# An antibody interface on stage III sporulation protein D

An arginine, flanked by tyrosines and aliphatic side chains, marks the helical site considered here on stage III sporulation protein D from Clostridia. The binder is an antibody Fv.

Target sequence: MKEYICNRVIDSARFVIDSGCTVREAAAHFNISKSTVHTDLTKRLYSIDLSLYHEVRIILEKNLAERHIRGGESTKNKYLN

Starting Fv: VH: QVQLVQSGAEVKKPGSSVKVSCKASGGTSSTYIISWVRQAPGQGLEWMGWIDLFFGPTNYAQKFQGRVIITADESSNTAYMELNSLKSEDTAVYYCAKIEILLDKETRRFVGLVIDIWGQGTMVTVSS VL: DIVLTQTPLSLPVSLGDQASISCRSSQSLLSSNGYNALHWYLQKPGQSPKLLIYKASDRASGVPDRFSGSGSGTDFTLKISRVEAEDLGVYFCSQLSVNDPITFGAGTKLELK

In silico complex, binder last:
């Protein structure tokens, strides 16, 4: 994996961890596609840093659950607490 | 409470394949990290690999690389483990198990992983 | 792979005895954030393993306080202060270090004399 891709992935991961933002918000921040950020954080990060991978996973899972709750359906009380 | 329910026991001939299912239900989350672990009769536990049902990546133990395929159906919260080219040494109980992500209580940062819930096990017997 | 060495492999006891089981790791299990990636399980005959202790010393929900875990780095101990009949079975240590394959100790069979 090329160094600039590793750096982009780590920068995106740290930004999501520090801000709690969505994939879409991270994509906007870095001016790259949503699909690139998603692949970076769900596939590439797994190969680069598993600790960051698990931290990002927690945030993205939480963001998805909160979106569903605000959309009128509450199914994930355990993992939100 | 989360429960992991596995498919039933199987008897297989050498050279064939087996596919074991593991359905996660209950609890407050519909997405899990599922690990596969086997135990030969009278023996210890041997990790085979895991799959992240939320993101999709897999990780395989080197011993099983090329023979094991771990897949998932996210819509049904079901993981599958397929073991190919079966040998008598593959006779074992196959467990699926849920990996829980551990957080620091104050910072909410990732601190580690633990297997917290195990399926009931699936006996696979390989004999001629 | 990280090797976990359990001693003893068999531990005959009488009910009411104190029991002590050792798990030694070929590499330190202490993460940079100060947590040990070492866990203990009990497997009773014909059953799946059940979590007893995680992060070396934290008891899982519903685990009696006669079970205690201690140690850090490479040397870990599980103690049972007063063995009861329901405690009989095989005890496994396990490590789930983030960057390493999951491994288990060979097990310690706690059995009546």
């Amino acid at each position: 994996m090329k160094e600039y891709i590793c750096n982009r992935v780590i920068d995106s991961a740290r930004f999501v961890i520090d801000s709690g933002c969505t994939v879409r918000e991270a994509a906007a921040h870095f001016n790259i596609s949503k699909s690139t950020v998603h692949t970076d954080l769900t596939k590439r990060l797994y190969s680069i840093d598993l600790s960051l991978y698990h931290e990002v996973r927690i945030i993205l899972e939480k963001n998805l659950a909160e979106r569903h709750i605000r959309g009128g359906e509450s199914t994930k009380n355990k993992y939100l607490n | 409470q989360v429960q992991l329910v596995q498919s039933g026991a199987e008897v297989k001939k050498p050279g064939s394949s087996v596919k074991v299912s593991c359905k996660a239900s209950g609890g407050t989350s519909s997405t899990y990290i599922i690990s596969w672990v086997r135990q030969a009769p009278g023996q210890g536990l041997e990790w085979m690999g895991w799959i992240d049902l939320f993101f999709g990546p897999t990780n395989y133990a080197q011993k099983f690389q090329g023979r094991v395929i771990i897949t998932a159906d996210e819509s049904s919260n079901t993981a599958y483990m397929e073991l190919n080219s079966l040998k008598s040494e593959d006779t074992a109980v196959y467990y699926c198990a849920k990996i829980e992500i551990l957080l620091d209580k104050e910072t909410r940062r990732f601190v580690g992983l633990v297997i917290d819930i195990w399926g009931q096990g699936t006996m696979v017997t390989v004999s001629s | 792979d990280i090797v976990l060495t359990q001693t003893p492999l068999s531990l005959p006891v009488s009910l009411g005895d104190q029991a002590s089981i050792s798990c030694r790791s070929s590499q330190s299990l202490l993460s940079s954030n100060g947590y040990n990636a070492l866990h203990w399980y009990l497997q009773k005959p014909g059953q799946s393993p059940k979590l007893l202790i995680y992060k070396a010393s934290d008891r899982a929900s519903g685990v009696p306080d006669r079970f205690s875990g201690s140690g850090s780095g490479t040397d870990f101990t599980l103690k049972i202060s007063r063995v009861e009949a329901e405690d009989l079975g095989v005890y496994f240590c396990s490590q789930l270090s983030v960057n390493d394959p999951i491994t288990f100790g060979a097990g310690t069979k706690l059995e009546l004399k």

Binder residues carry HC (heavy chain) or LC (light chain), numbered sequentially along each chain; unprefixed residues belong to the target. All structures and binding outcomes are computed, not measured. Each step modifies the incumbent, the best design so far.

## Around Arg57 and Tyr53

Step 1 introduces HC p.Asp52Trp, which is predicted to make the binder stick less tightly. In CDR-H2, HC Asp52 forms a salt bridge with Arg57 and a hydrogen bond with Tyr53. The variant has no reliable docking arrangement, plausibly because a bulky, neutral indole cannot stand in for a small carboxylate.

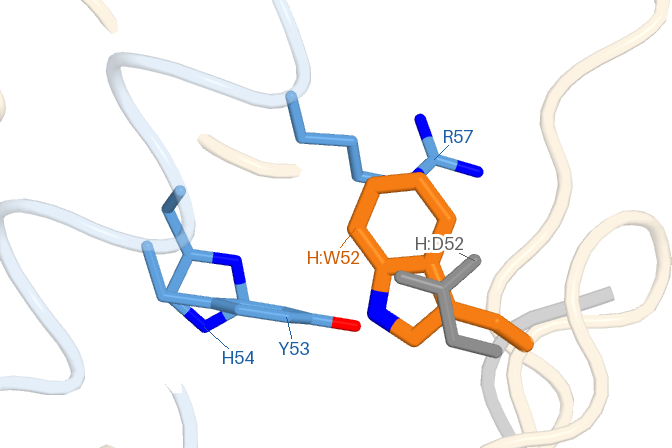
HC p.Asp52Trp is overlaid on the earlier pose near Tyr53 and Arg57, with the old side chain gray, the new one orange and target residues blue. Throughout, dashed lines are the polar contacts of just the one model drawn; the text counts only contacts that most of the models share.

With HC p.Thr31Tyr in step 2, the modelled complex stays about as strong as before. This CDR-H1 threonine only grazes Arg57 and Glu61, whereas tyrosine rests against both and Leu64. The added contact brings no evident benefit, and the replacement is not kept.

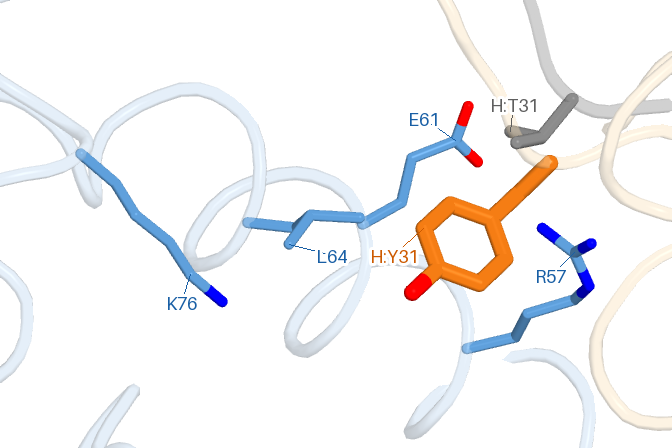
HC p.Thr31Tyr is shown with Arg57, Glu61 and Leu64.

Step 3 assesses HC p.Tyr32Asp with HC p.Asp52Lys, and predicted binding is weaker than the incumbent's. No dependable pose emerges. HC Tyr32 had little contact to lose, so charge reversal beside Arg57 is the likelier cause, though it is not isolated.

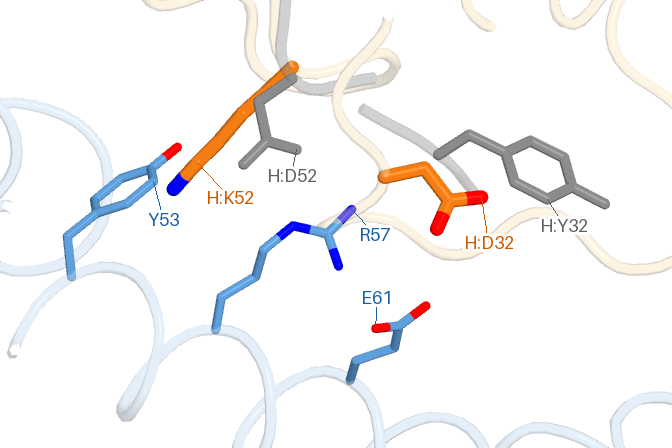
HC p.Tyr32Asp and HC p.Asp52Lys are overlaid on the earlier pose near Tyr53 and Arg57.

Applied in step 4, HC p.Pro57Asn is predicted to benefit binding. The CDR-H2 proline lies against Tyr46 and Tyr53. Asparagine keeps both contacts and adds hydrogen bonds to Tyr53 and the Thr42 backbone, suggesting that a compact amide satisfies polar groups that proline cannot. This variant becomes the incumbent.

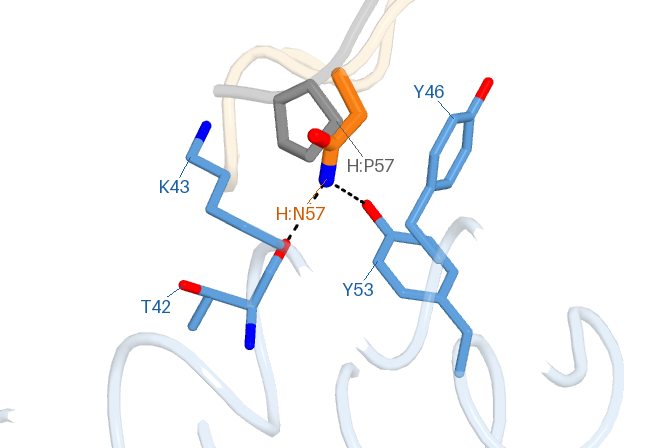
HC p.Pro57Asn is shown with Thr42, Tyr46 and Tyr53.

## The Glu55 and Tyr46 flanks

In step 5, the form carrying HC p.Arg109His and HC p.Phe110Lys is predicted to grip far less tightly. In CDR-H3, the arginine pairs with Glu55 and touches Ile17, while the phenylalanine covers Ser51, His54 and Glu55. Giving up both a long cation and a hydrophobic ring may explain why no convincing pose is found.

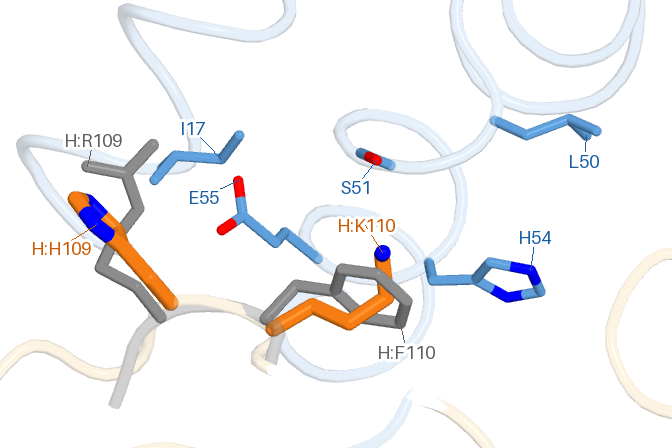
HC p.Arg109His and HC p.Phe110Lys are overlaid on the earlier pose near Ile17, His54 and Glu55.

The step 6 sequence, containing HC p.Phe55Arg, HC p.Thr58Trp and HC p.Arg109His, is expected to bind much more loosely. Its placement is uncertain. In the incumbent, HC Phe55 nestles among Thr42, Tyr53, Arg57 and Leu60, and HC Thr58 makes a backbone hydrogen bond with Tyr46. A cation seems ill suited to that pocket beside Arg57, but any of the replacements could contribute.

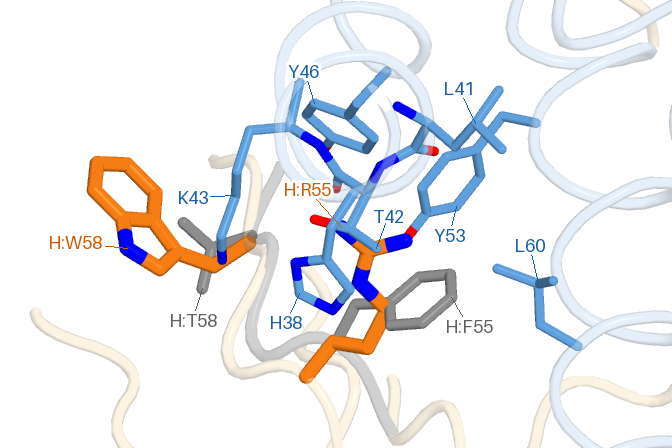
HC p.Phe55Arg and HC p.Thr58Trp are overlaid on the earlier pose near Thr42, Tyr46, Tyr53 and Leu60.

Step 7 combines HC p.Asn57Arg and HC p.Ile101Val, which together loosen predicted binding. The new arginine touches Tyr46 but lacks the asparagine's hydrogen bonds, and neighboring backbone bonds to Lys43 and Tyr46 disappear. In CDR-H3, valine contacts His54 instead of Ile58. The disrupted polar network is a plausible cause.

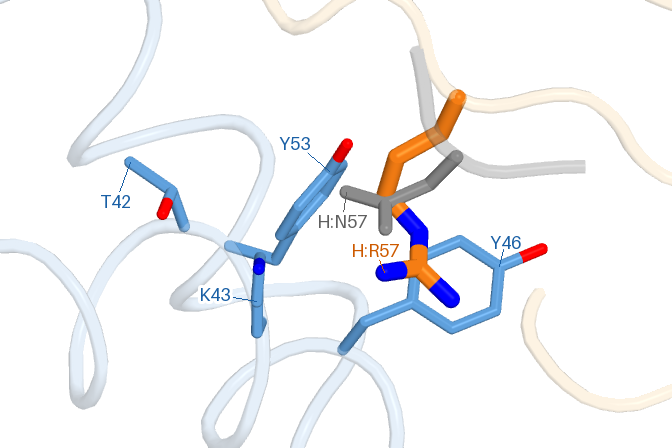
HC p.Asn57Arg is shown with Thr42, Lys43, Tyr46 and Tyr53.

Owing to HC p.Asp52Glu and HC p.Arg109Ile in step 8, the modelled complex weakens. Glutamate still bonds to Tyr53 but no longer pairs with Arg57, suggesting that reach matters as well as charge. Isoleucine only brushes Glu55, so a second salt bridge is lost too.

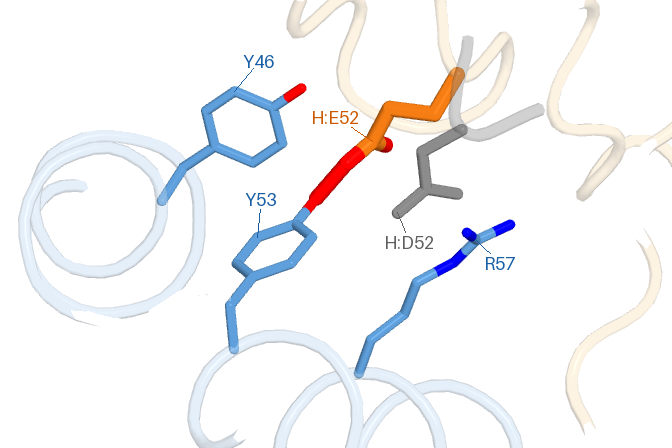
HC p.Asp52Glu is shown with Tyr46, Tyr53 and Arg57.

## The Glu61 edge and neighboring contacts

Step 9 assesses HC p.Ser30Asn with HC p.Phe54Leu, and predicted binding is far stronger than the incumbent's. The serine's hydrogen bond to Glu61 gives way to a glancing contact. The CDR-H2 phenylalanine spans Arg57, Leu60, Glu61 and Leu64, whereas leucine rests only on Arg57. These reduced contacts do not explain the gain. Both replacements are carried forward.

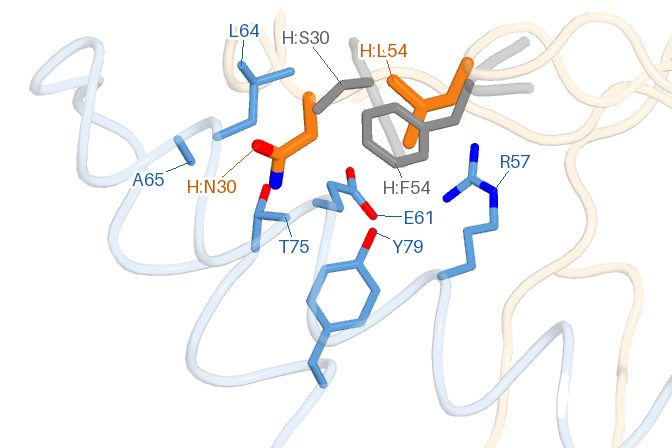
HC p.Ser30Asn and HC p.Phe54Leu are shown near Arg57, Glu61 and Leu64, with the old binder overlaid on the new pose.

Applied in step 10, HC p.Leu54Pro is predicted to be highly detrimental. Proline scarcely reaches Arg57, the binder shifts, and HC Ile33, HC Asp52 and HC Phe55 all stop packing against that arginine. The short, constrained ring probably both removes cover and distorts the loop.

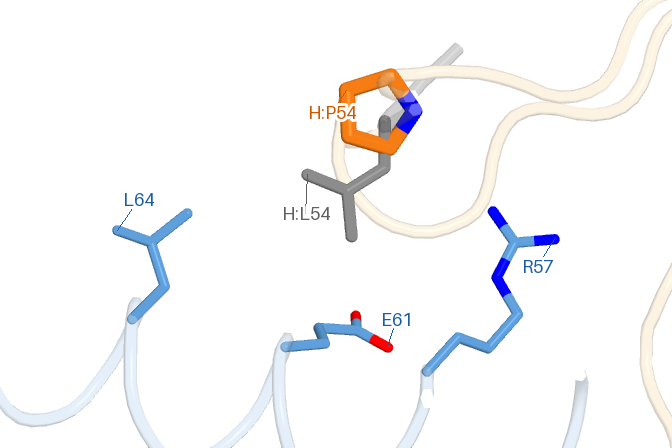
HC p.Leu54Pro is shown with Arg57, Glu61 and Leu64.

In step 11, the form with HC p.Phe55Asn and LC p.Asn99Val grips less tightly in the model. The new asparagine keeps the Thr42 and Lys43 contacts and bonds to Tyr53, but leaves Arg57 and Leu60. In CDR-L3, a marginal touch on Leu50 vanishes. Extra hydrogen bonds, here and nearby, apparently fail to compensate for lost aromatic packing.

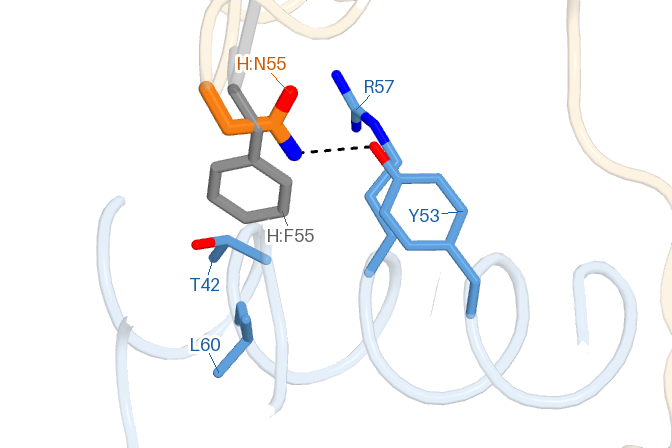
HC p.Phe55Asn is shown with Thr42, Tyr53, Arg57 and Leu60.

The step 12 sequence, containing HC p.Ile33Val and HC p.Leu113Arg, is expected to bind more loosely. Shortening the CDR-H1 isoleucine largely withdraws it from Arg57, and arginine in CDR-H3 hardly meets His54, where leucine sat snugly. Either loss of nonpolar contact could outweigh the new bonds made by HC Thr31.

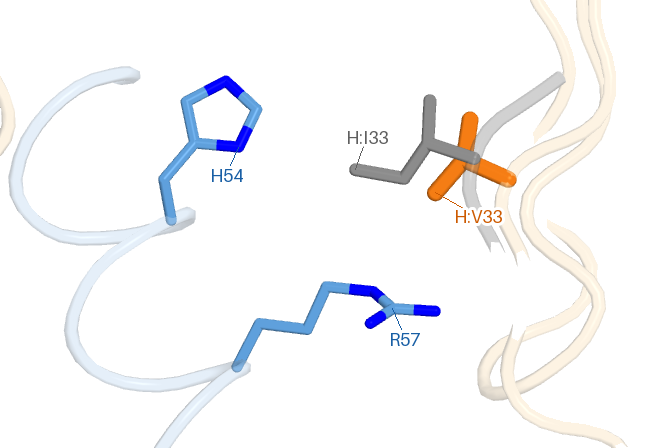
HC p.Ile33Val is shown with His54 and Arg57.

## Across Tyr46, His54 and Ile58

Step 13 introduces HC p.Asn57Trp, HC p.Phe110Gln and HC p.Leu113Lys, which are predicted to make the binder stick far less tightly. No trustworthy pose results. The amide that bonds to Thr42 and Tyr53 is removed, and two hydrophobic partners of His54 turn polar, so both regions probably suffer.

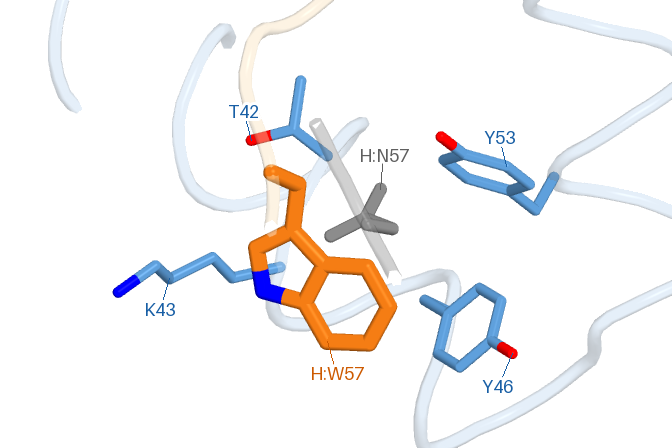
HC p.Asn57Trp is shown with Thr42, Tyr46 and Tyr53.

Owing to HC p.Leu53Pro and HC p.Ile101Trp in step 14, the modelled complex strengthens. HC position 53 has no persistent target contact before or after. Tryptophan retains the isoleucine's contacts with His54 and Ile58, extends to Arg57 and Tyr79, and hydrogen-bonds to His54. The broad indole is the likelier contributor, although proline may shape CDR-H2. Both enter the incumbent.

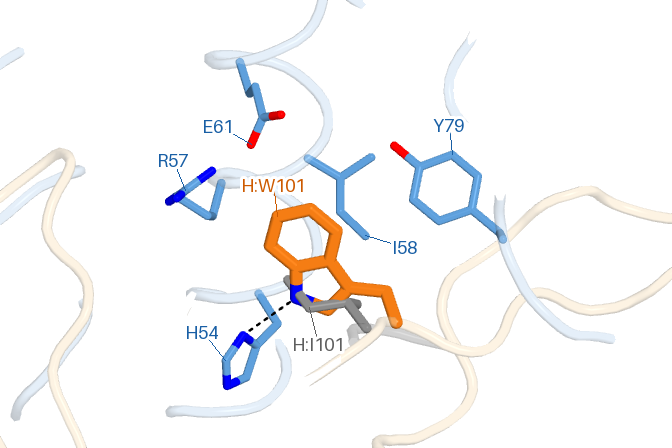
HC p.Ile101Trp is shown with His54, Arg57, Ile58 and Tyr79.

Step 15 assesses HC p.Tyr32Phe, HC p.Leu54Met and LC p.Asp100Tyr, and predicted binding is stronger than the incumbent's. The new phenylalanine grazes Arg57. Methionine keeps Arg57 while exchanging Leu64 for Glu61. In CDR-L3, tyrosine settles against Leu50, where aspartate had no lasting contact. Covering that leucine may help, but credit cannot be divided. All three are kept.

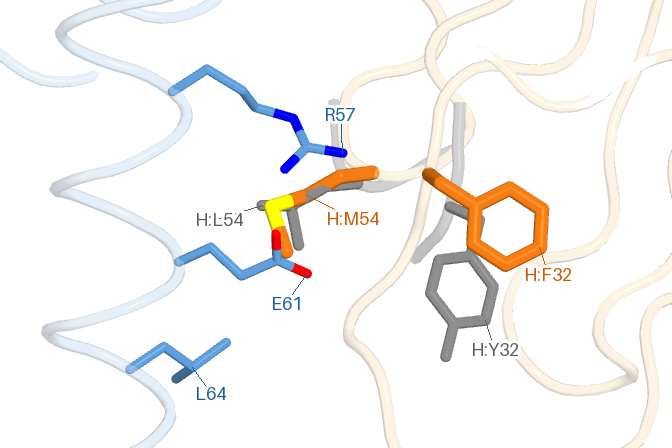
HC p.Tyr32Phe and HC p.Leu54Met are shown with Arg57, Glu61 and Leu64.

Applied together in step 16, HC p.Asp52Glu, HC p.Met54Asn and HC p.Arg109Ile are predicted to be severely detrimental. As in step 8, the salt bridges to Arg57 and Glu55 disappear. Asparagine also surrenders most of the methionine's contact, and CDR-H1 loses bonds to Arg57 and Glu61, which may compound the damage.

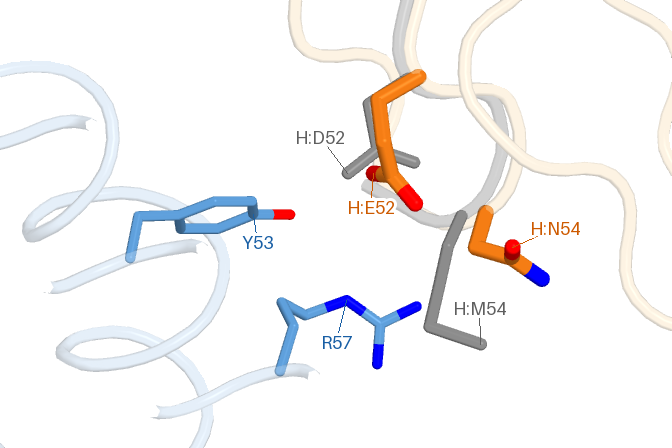
HC p.Asp52Glu and HC p.Met54Asn are shown near Tyr53 and Arg57, with the old binder overlaid on the new pose.

In step 17, the HC p.Phe110Tyr form is predicted to grip less tightly. The ring still lies on His54, Glu55 and Ile58 and also reaches Ser51, while LC Val98 loses Leu50. The hydroxyl gains no hydrogen bond to the target, so it may be an uncompensated polar addition.

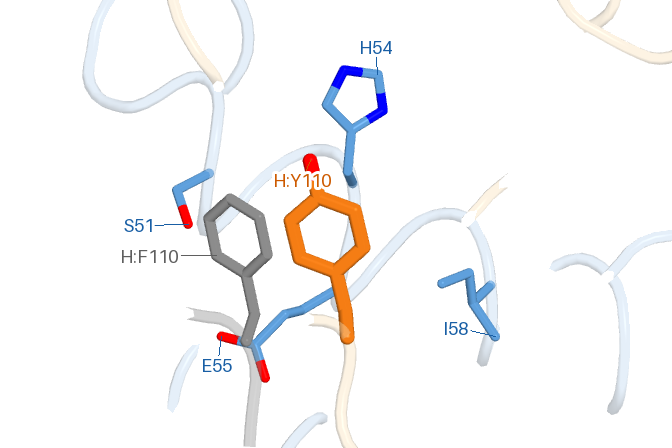
HC p.Phe110Tyr is shown with Ser51, His54, Glu55 and Ile58.

## What the site favors

The best design is that of step 15, which accumulates the replacements of steps 4, 9, 14 and 15. It has a confidently modelled interface and far stronger predicted binding than the starting Fv.

Final Fv: VH: QVQLVQSGAEVKKPGSSVKVSCKASGGTSNTFIISWVRQAPGQGLEWMGWIDPMFGNTNYAQKFQGRVIITADESSNTAYMELNSLKSEDTAVYYCAKIEWLLDKETRRFVGLVIDIWGQGTMVTVSS VL: DIVLTQTPLSLPVSLGDQASISCRSSQSLLSSNGYNALHWYLQKPGQSPKLLIYKASDRASGVPDRFSGSGSGTDFTLKISRVEAEDLGVYFCSQLSVNYPITFGAGTKLELK

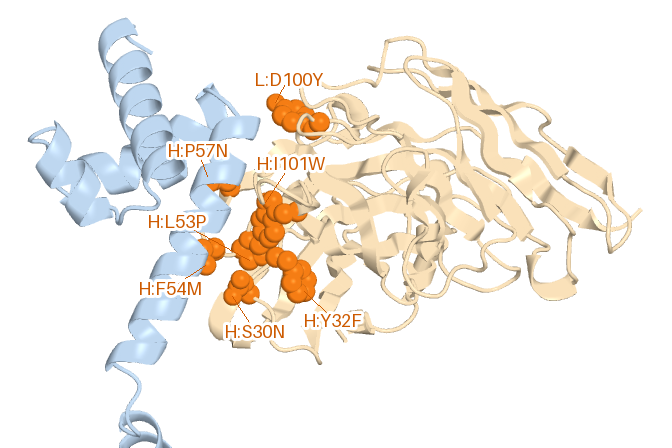
The final complex shows the target in pale blue, the binder in pale orange and the altered side chains as orange spheres.

The predictions favor surrounding Arg57 with a short carboxylate at HC position 52, a flexible nonpolar side chain such as leucine or methionine at HC 54, and phenylalanine at HC 55. A small amide at HC 57 suits Thr42 and Tyr53. The His54 and Ile58 surface takes broad rings, tryptophan at HC 101 and phenylalanine at HC 110, supported by HC Leu113. HC Arg109 complements Glu55, and LC Val98 and LC Tyr100 cover Leu50. Several of these preferences rest on combined replacements.

The predictions disfavor changing the length or charge of HC Asp52, placing proline at HC 54, enlarging HC Asn57, and making the hydrophobic contacts polar, even by one hydroxyl at HC 110. Additional contact alone is no guarantee of better predicted binding.